# Tuning a minibinder against a YtkA-like domain

The starting design is an 81-residue minibinder that lays its third strand along an exposed strand of the target, a YtkA-like domain-containing protein from Acidobacteriota. All structures and binding outcomes here come from a prediction model, and none has been measured.

Target sequence: MLIGPAGLLCAAQTQSDQQMASPHSGTAPSQKVPVIDGAAGPCSLELTVTTSDAKPVYAATIKVHVTYGFAGIRKLDLEAGTNADGKVKFIGLPSRVHRPPLEFQASKDQWVGTAAYNPDAECHARHDIMLQLPKPPVSK

Starting binder: GVNLIVEVPGFTLYFKSLIVDLGGEILQVNEIYLEPNEEDAEELSEEEYERIFEELYDKYYEEFMEKIREYYRENGYPPPQ

Binder Q28, N30, I32 and L34 make backbone hydrogen bonds with target E79, D77, K75 and I73, respectively, joining the two strands. On the same binder strand, L27 rests on target A80, V29 meets I36 and L78, N30 also hydrogen-bonds to D77, and E31 and Y33 engage R74. The binder's second helix covers the target's F70–K75 stretch with E46, Y49, F53 and Y57.

Each mutant is built on the running best and compared with it.

## 1. F53Y/Q81N

F53Y/Q81N is a much poorer predicted binder than the start. In the binder's second helix, F53 lies against target G72, I73 and K75, whereas tyrosine keeps only K75. The pose shifts, binder I32 stops packing on K75, and binder L34 loses its backbone bond to I73. The C-terminal Q81 only grazes target K63, and asparagine has no lasting contact. The added hydroxyl at 53 is the likelier culprit, though this pair cannot establish that.

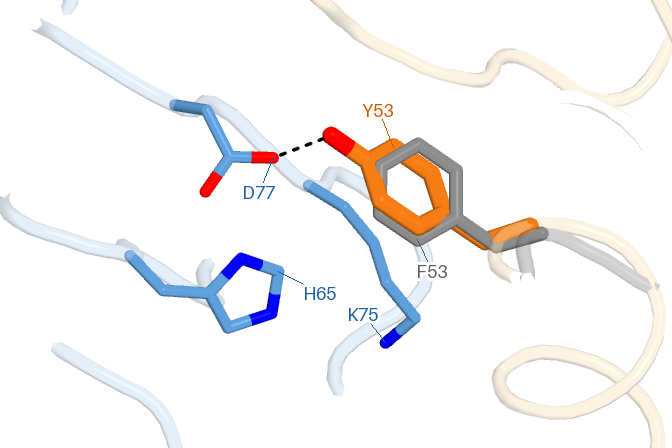
F53Y near target H65, K75 and D77, with the old binder overlaid on the new pose (old side chain gray, new one orange, target residues blue). The close-ups each come from a single predicted structure, whose polar contacts are dashed; only those that persist from model to model count as bonds in the text.

## 2. E25H/E46Q/Y49F

This mutant is also a much poorer predicted binder. In the start, binder E25 skims target Y58, G81 and T82, while E46 and Y49 sit against the loop around target F70. The mutant has no reliably placed complex, so there are no new contacts to interpret or to pin on one change.

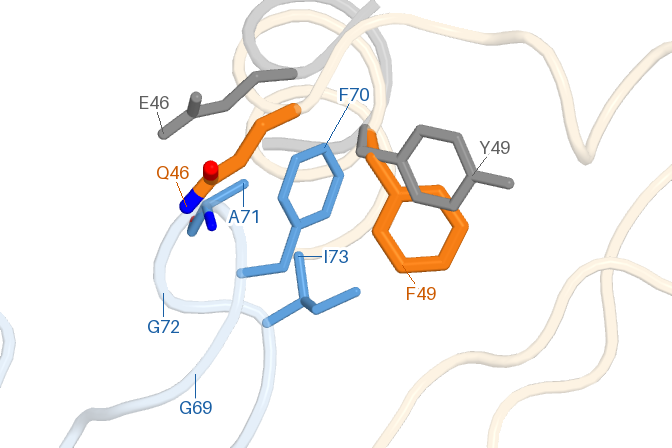
E46Q and Y49F overlaid on the earlier design's pose, beside target F70, A71, G72 and I73.

## 3. V29T/S45T/Y49F

Combining V29T, S45T and Y49F gives a poorer predicted binder. Threonine at strand position 29 keeps target L78 but loses I36, perhaps because it trades a methyl for a hydroxyl. Binder F49 only brushes target F70 and I73, where tyrosine packs, and loop position 45 stays off the target. Binder E50 gains a hydrogen bond to target H98 and a salt bridge to R99, apparently too little to compensate.

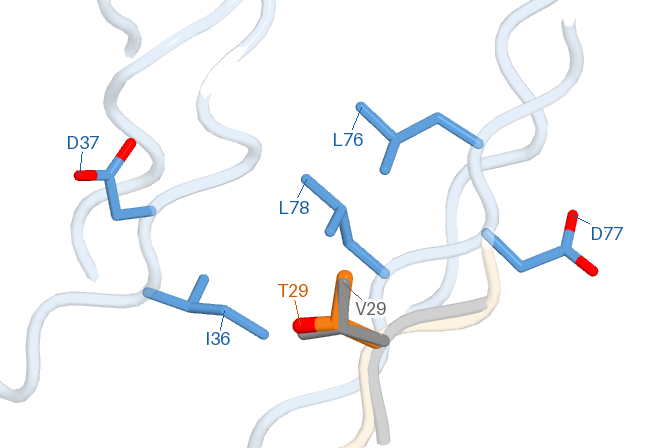
V29T with target I36, D37, L76, D77 and L78.

## 4. L18K

L18K is a better predicted binder and becomes the running best. Position 18, in the binder's second strand, has no steady contact with the target as either residue. Elsewhere, binder E46 gains a hydrogen bond to the backbone of target A71, and I32 stops packing on target K75. The benefit is presumably indirect, as these contacts do not clearly explain it.

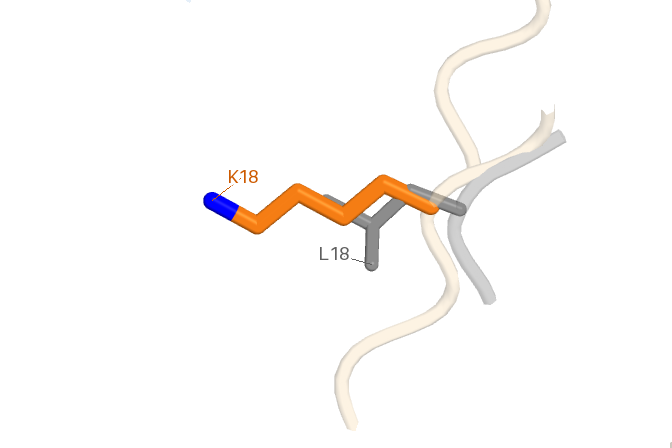
L18K, with no target residue near enough to appear.

## 5. E35N/Y57I

With E35N/Y57I, the design becomes a much poorer predicted binder. Binder E35, on the pairing strand, loses its light touch on target R74, while isoleucine at helix position 57 still packs on target K75. Removing an acid near an arginine, or a broad ring from the lysine, could matter, but the contacts change too little to explain the drop.

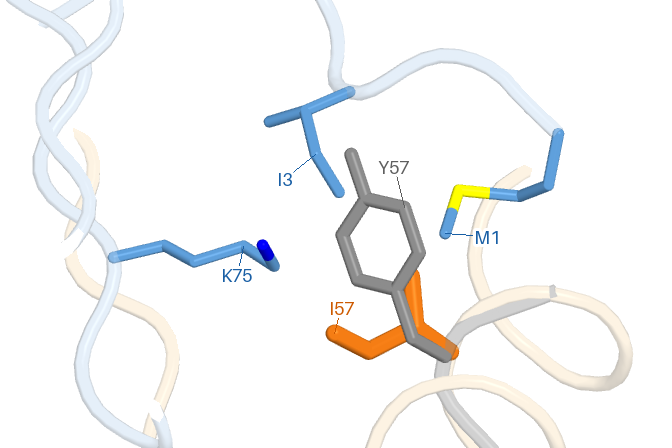
Y57I near target K75, M1 and I3, with the old binder overlaid on the new pose.

## 6. E25L/V29R/E38N

E25L/V29R/E38N yields a better predicted binder, and all three changes join L18K in the running best. Where binder E25 only skims the surface, leucine packs on target Y58, A59 and G81, a patch suited to a nonpolar side chain. Binder R29 gives up valine's contact with target I36 but lies along L76, L78 and G38 and hydrogen-bonds to the G38 backbone. Arginine suits this arrangement, with a greasy stem for the leucines and a polar tip beyond.

Binder loop position 38 remains off the target. Binder N30's hydrogen bond to D77 and I32's packing on K75 return, while E46's bond to A71 goes. Positions 25 and 29 are both plausible contributors, but neither is isolated.

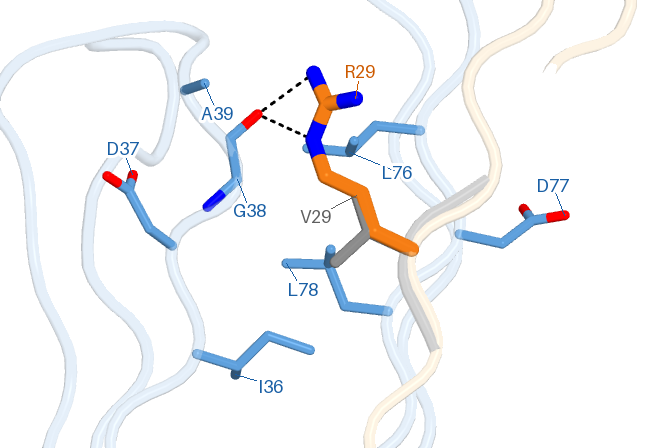
V29R among target I36, G38, L76 and L78.

## 7. L25V/Q28P/R29E

The result of L25V/Q28P/R29E is a poorer predicted binder. The shorter valine at 25 loses the target's Y58 patch. Proline at 28 has no backbone NH to donate, and the strand bond to target E79 disappears. Glutamate at 29 keeps only target L78 and cannot donate a hydrogen bond as arginine does. Binder L27 also trades target I36 for E79. Any of these could contribute.

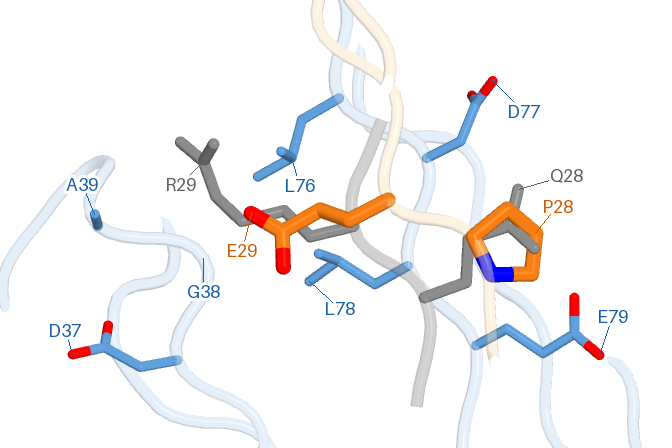
R29E and Q28P beside target G38, L76, L78 and E79.

## 8. R29N/E50V/Y57Q

R29N/E50V/Y57Q is likewise a poorer predicted binder. Binder N29 bonds to the backbone of target D37 and keeps L78, but gives up G38 and L76. In the running best, helix residue E50 hydrogen-bonds to target H98 and pairs with R99, neither of which valine can do. Binder Q57 adds a hydrogen bond to target K75, yet the strand loosens: N30 loses a hydrogen bond to D77, I32 its packing on K75, and L34 its backbone bond to I73.

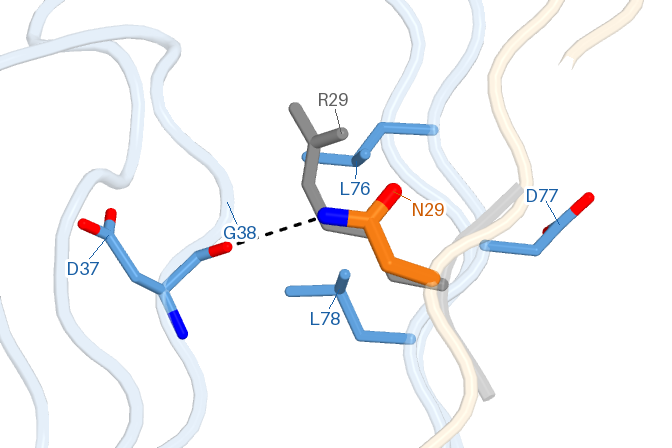
R29N near target D37, G38, L76 and L78, with the old binder overlaid on the new pose.

## 9. Q81K

As a predicted binder, Q81K is about level with the running best, and the change is not kept. Glutamine and lysine both just graze target K63, so the binder's last residue seems too peripheral for the added charge to matter.

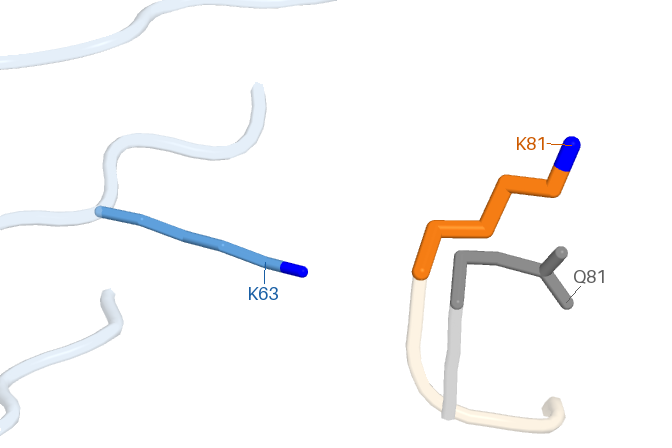
Q81K next to target K63.

## 10. L25Y/R29N/E54V

L25Y/R29N/E54V makes a much poorer predicted binder. The larger tyrosine at 25 leaves target Y58 and A59, packs on P34, G81, T82 and N83, and hydrogen-bonds to target Q31. Binder N29 again swaps the G38 bond for one to D37, and valine at helix position 54 removes a salt bridge to target K75. The pose shifts, costing binder N30 a hydrogen bond to D77, I32 its packing on K75 and E50 its salt bridge to R99. The new contacts seem to come at the expense of the original fit.

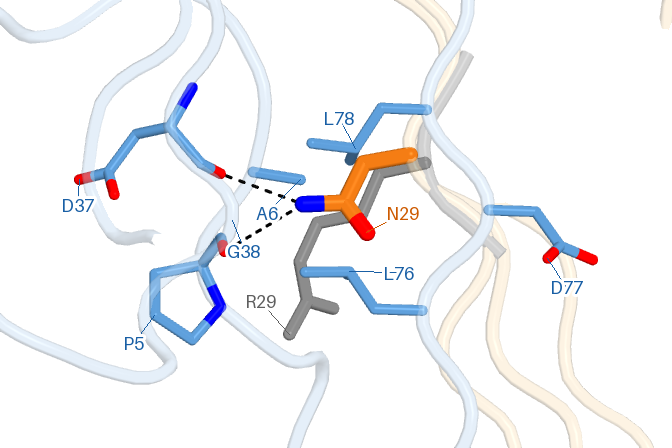
R29N with target D37, G38, L76 and L78.

## 11. Q28Y/E46I

Changing Q28Y and E46I together produces a much poorer predicted binder. Binder Y28 keeps the backbone bond to target E79 and adds packing there, while I46 covers target F70 and A71 just as glutamate does. Binder Y49 loses its hold on F70, which may hint at a disturbed fit against that loop, but this hardly accounts for so large a decline.

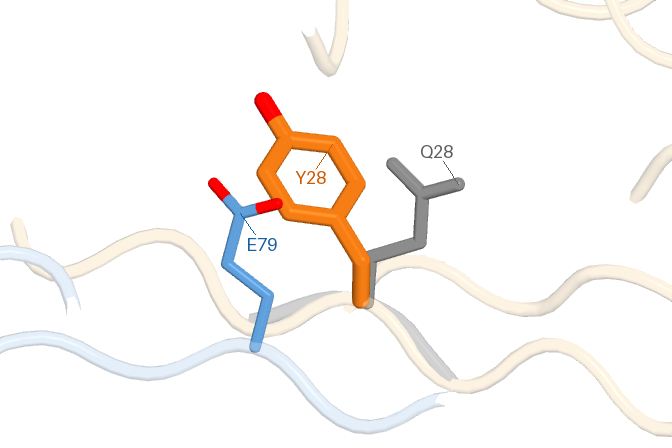
Q28Y beside target E79, with the old binder overlaid on the new pose.

## 12. Q28H/Y49L

Q28H/Y49L is a better predicted binder, and the running best takes on both changes. Histidine at 28 preserves the backbone bond to target E79. Leucine at helix position 49 stays on target F70 but no longer packs on I73. It may sit more comfortably against the phenyl ring, though the contacts show no gain and the credit cannot be divided.

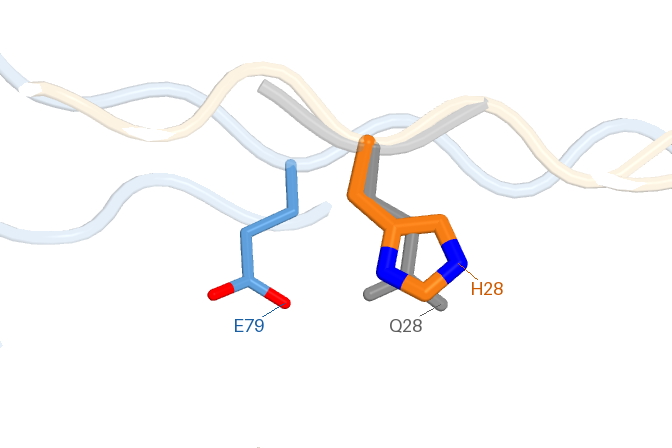
Q28H beside target E79.

## 13. H28K/Y33T/F53W

This combination is a poorer predicted binder. Binder K28 adds packing and a salt bridge to target E79, and T33 still meets target R74. Tryptophan at 53 hydrogen-bonds to the backbone of target G72 and I73 but loses phenylalanine's packing on G72 and R74. Binder Y57 gains contacts with H65 and D77. Meanwhile, binder L27 leaves I36, N30 loses a hydrogen bond to D77, and L34 loses its backbone bond to I73. The bulkier ring may be competing with the strand pairing.

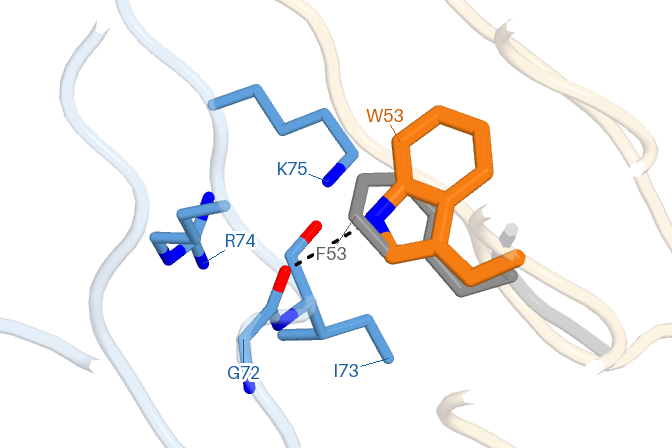
F53W against target G72, I73, R74 and K75.

## 14. H28R/F53Y

H28R/F53Y also comes out as a poorer predicted binder. Like lysine, arginine at 28 packs on target E79 and forms a salt bridge with it. Binder Y53 bonds to the backbone of target K75 but stops packing on R74. Binder E31 picks up target L76, while N30 again loses a hydrogen bond to D77. Complementary charge at 28 is not enough to carry this pair.

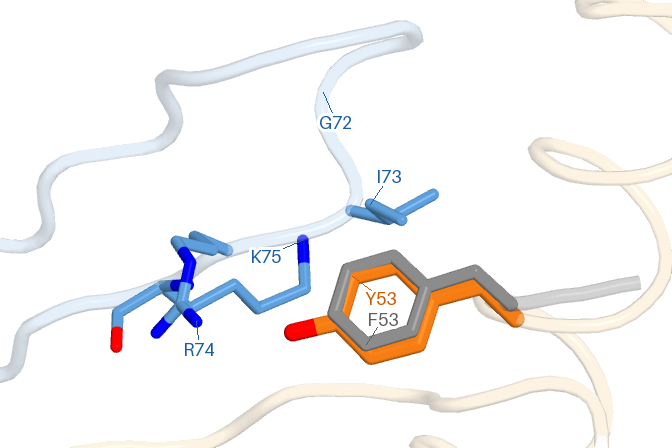
F53Y against target G72, I73, R74 and K75.

## 15. Y57E

On its own, Y57E gives a much poorer predicted binder. Glutamate still packs on target K75 and adds a salt bridge, but binder I32 comes off K75, and N30 loses both packing and a hydrogen bond with target D77. The tyrosine ring probably supports this junction of helix and strand in a way that smaller side chains cannot, which would also fit the mutants carrying Y57I and Y57Q.

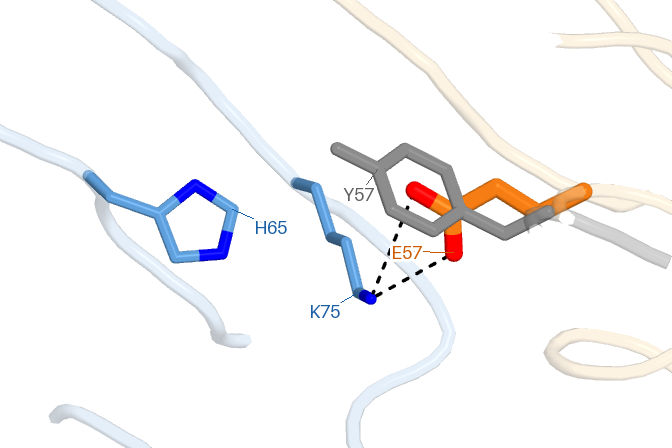
Y57E near target H65 and K75.

## 16. F53Y

F53Y alone is a poorer predicted binder, so it needs no help from H28R to do harm. Tyrosine keeps target G72, I73 and K75 and bonds to the K75 backbone, but loses R74, and binder E50 stops packing on target H98. Together with the tryptophan mutant, this suggests a snug site that favors a plain phenyl ring over a larger one with a polar group.

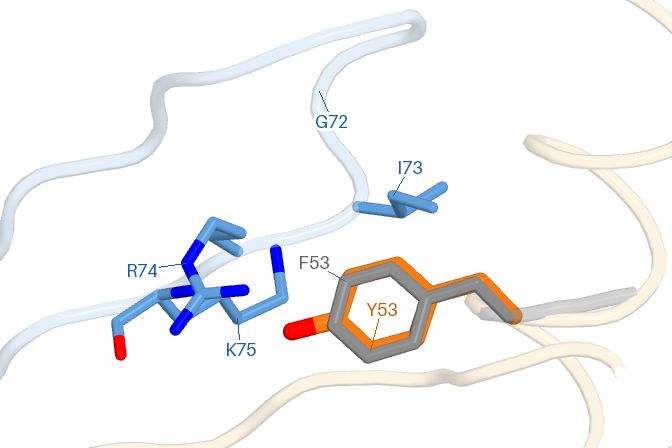
F53Y near target G72, I73, R74 and K75, with the old binder overlaid on the new pose.

## 17. L25K/R29G/Y33E

L25K/R29G/Y33E is a much poorer predicted binder. Lysine at 25 leaves the target's Y58 patch and only brushes P34, T82 and N83. Glycine at 29 forfeits arginine's packing and its bond to G38, and is a weak strand former. Binder E33 forms a salt bridge with target R74, but E31 loses its own. Similarly, binder Y57 gains H65 and a hydrogen bond to D77 as N30 loses one. The polar gains thus look like exchanges, leaving the lost packing unreplaced.

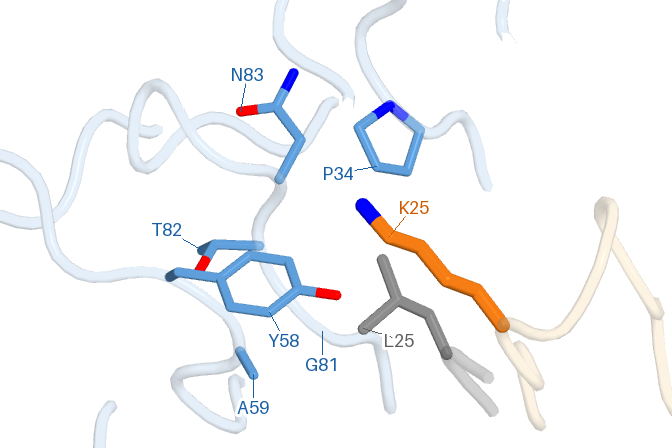
L25K with target P34, Y58, A59, G81, T82 and N83.

## 18. I26H

The single change I26H leaves a much poorer predicted binder. Both side chains make only glancing contact with target E79, A80 and G81, so the contacts offer no explanation. Isoleucine favors strands and may help hold this one in shape for pairing.

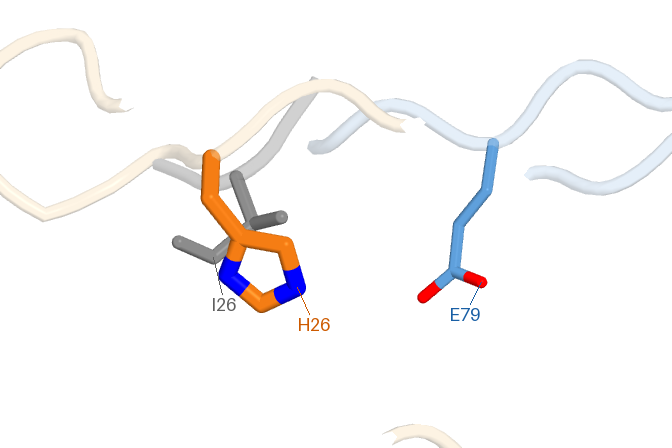
I26H near target E79.

## The overall best design

Mutant 12 is the overall best, carrying L18K/E25L/Q28H/V29R/E38N/Y49L, and is a much better predicted binder than the start, with a confidently modelled interface.

Final binder: GVNLIVEVPGFTLYFKSKIVDLGGLILHRNEIYLEPNNEDAEELSEEELERIFEELYDKYYEEFMEKIREYYRENGYPPPQ

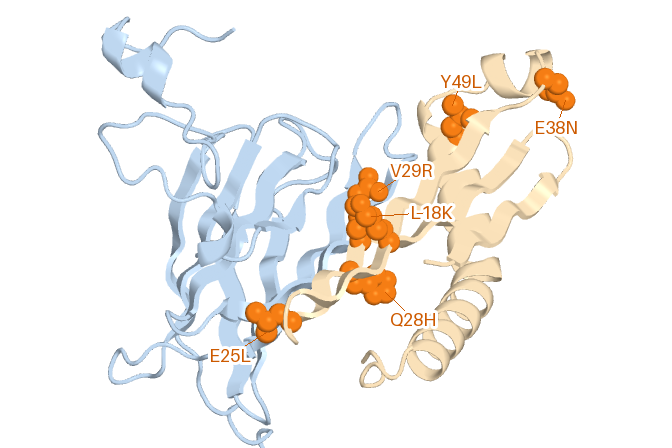
The final complex, with the target pale blue, the binder pale orange and side chains that differ from the start as orange spheres.

## What this target wants

The predictions favor an intact strand pairing, from binder positions 28, 30, 32 and 34 to target E79, D77, K75 and I73. Along that strand, they favor leucine at 25 for the Y58 patch and arginine at 29 to cross L76 and L78 and reach G38, though these arrived together. Binder L27 adds nonpolar packing on I36 and A80, N30 hydrogen-bonds to D77, and E31 and Y33 engage R74.

In the helix, single changes support phenylalanine over tyrosine at 53 and tyrosine over glutamate at 57, both rings lying on target K75. The best design also sets E46 and L49 against F70, with acids at 50 and 54 for R99 and K75. Less direct effects favor lysine over leucine at 18 and isoleucine over histidine at 26.

The predictions argue against proline or glycine in the pairing strand, a larger ring at 53 and a smaller side chain at 57. Above all, they discourage adding a salt bridge or hydrogen bond at the cost of existing packing or strand pairing.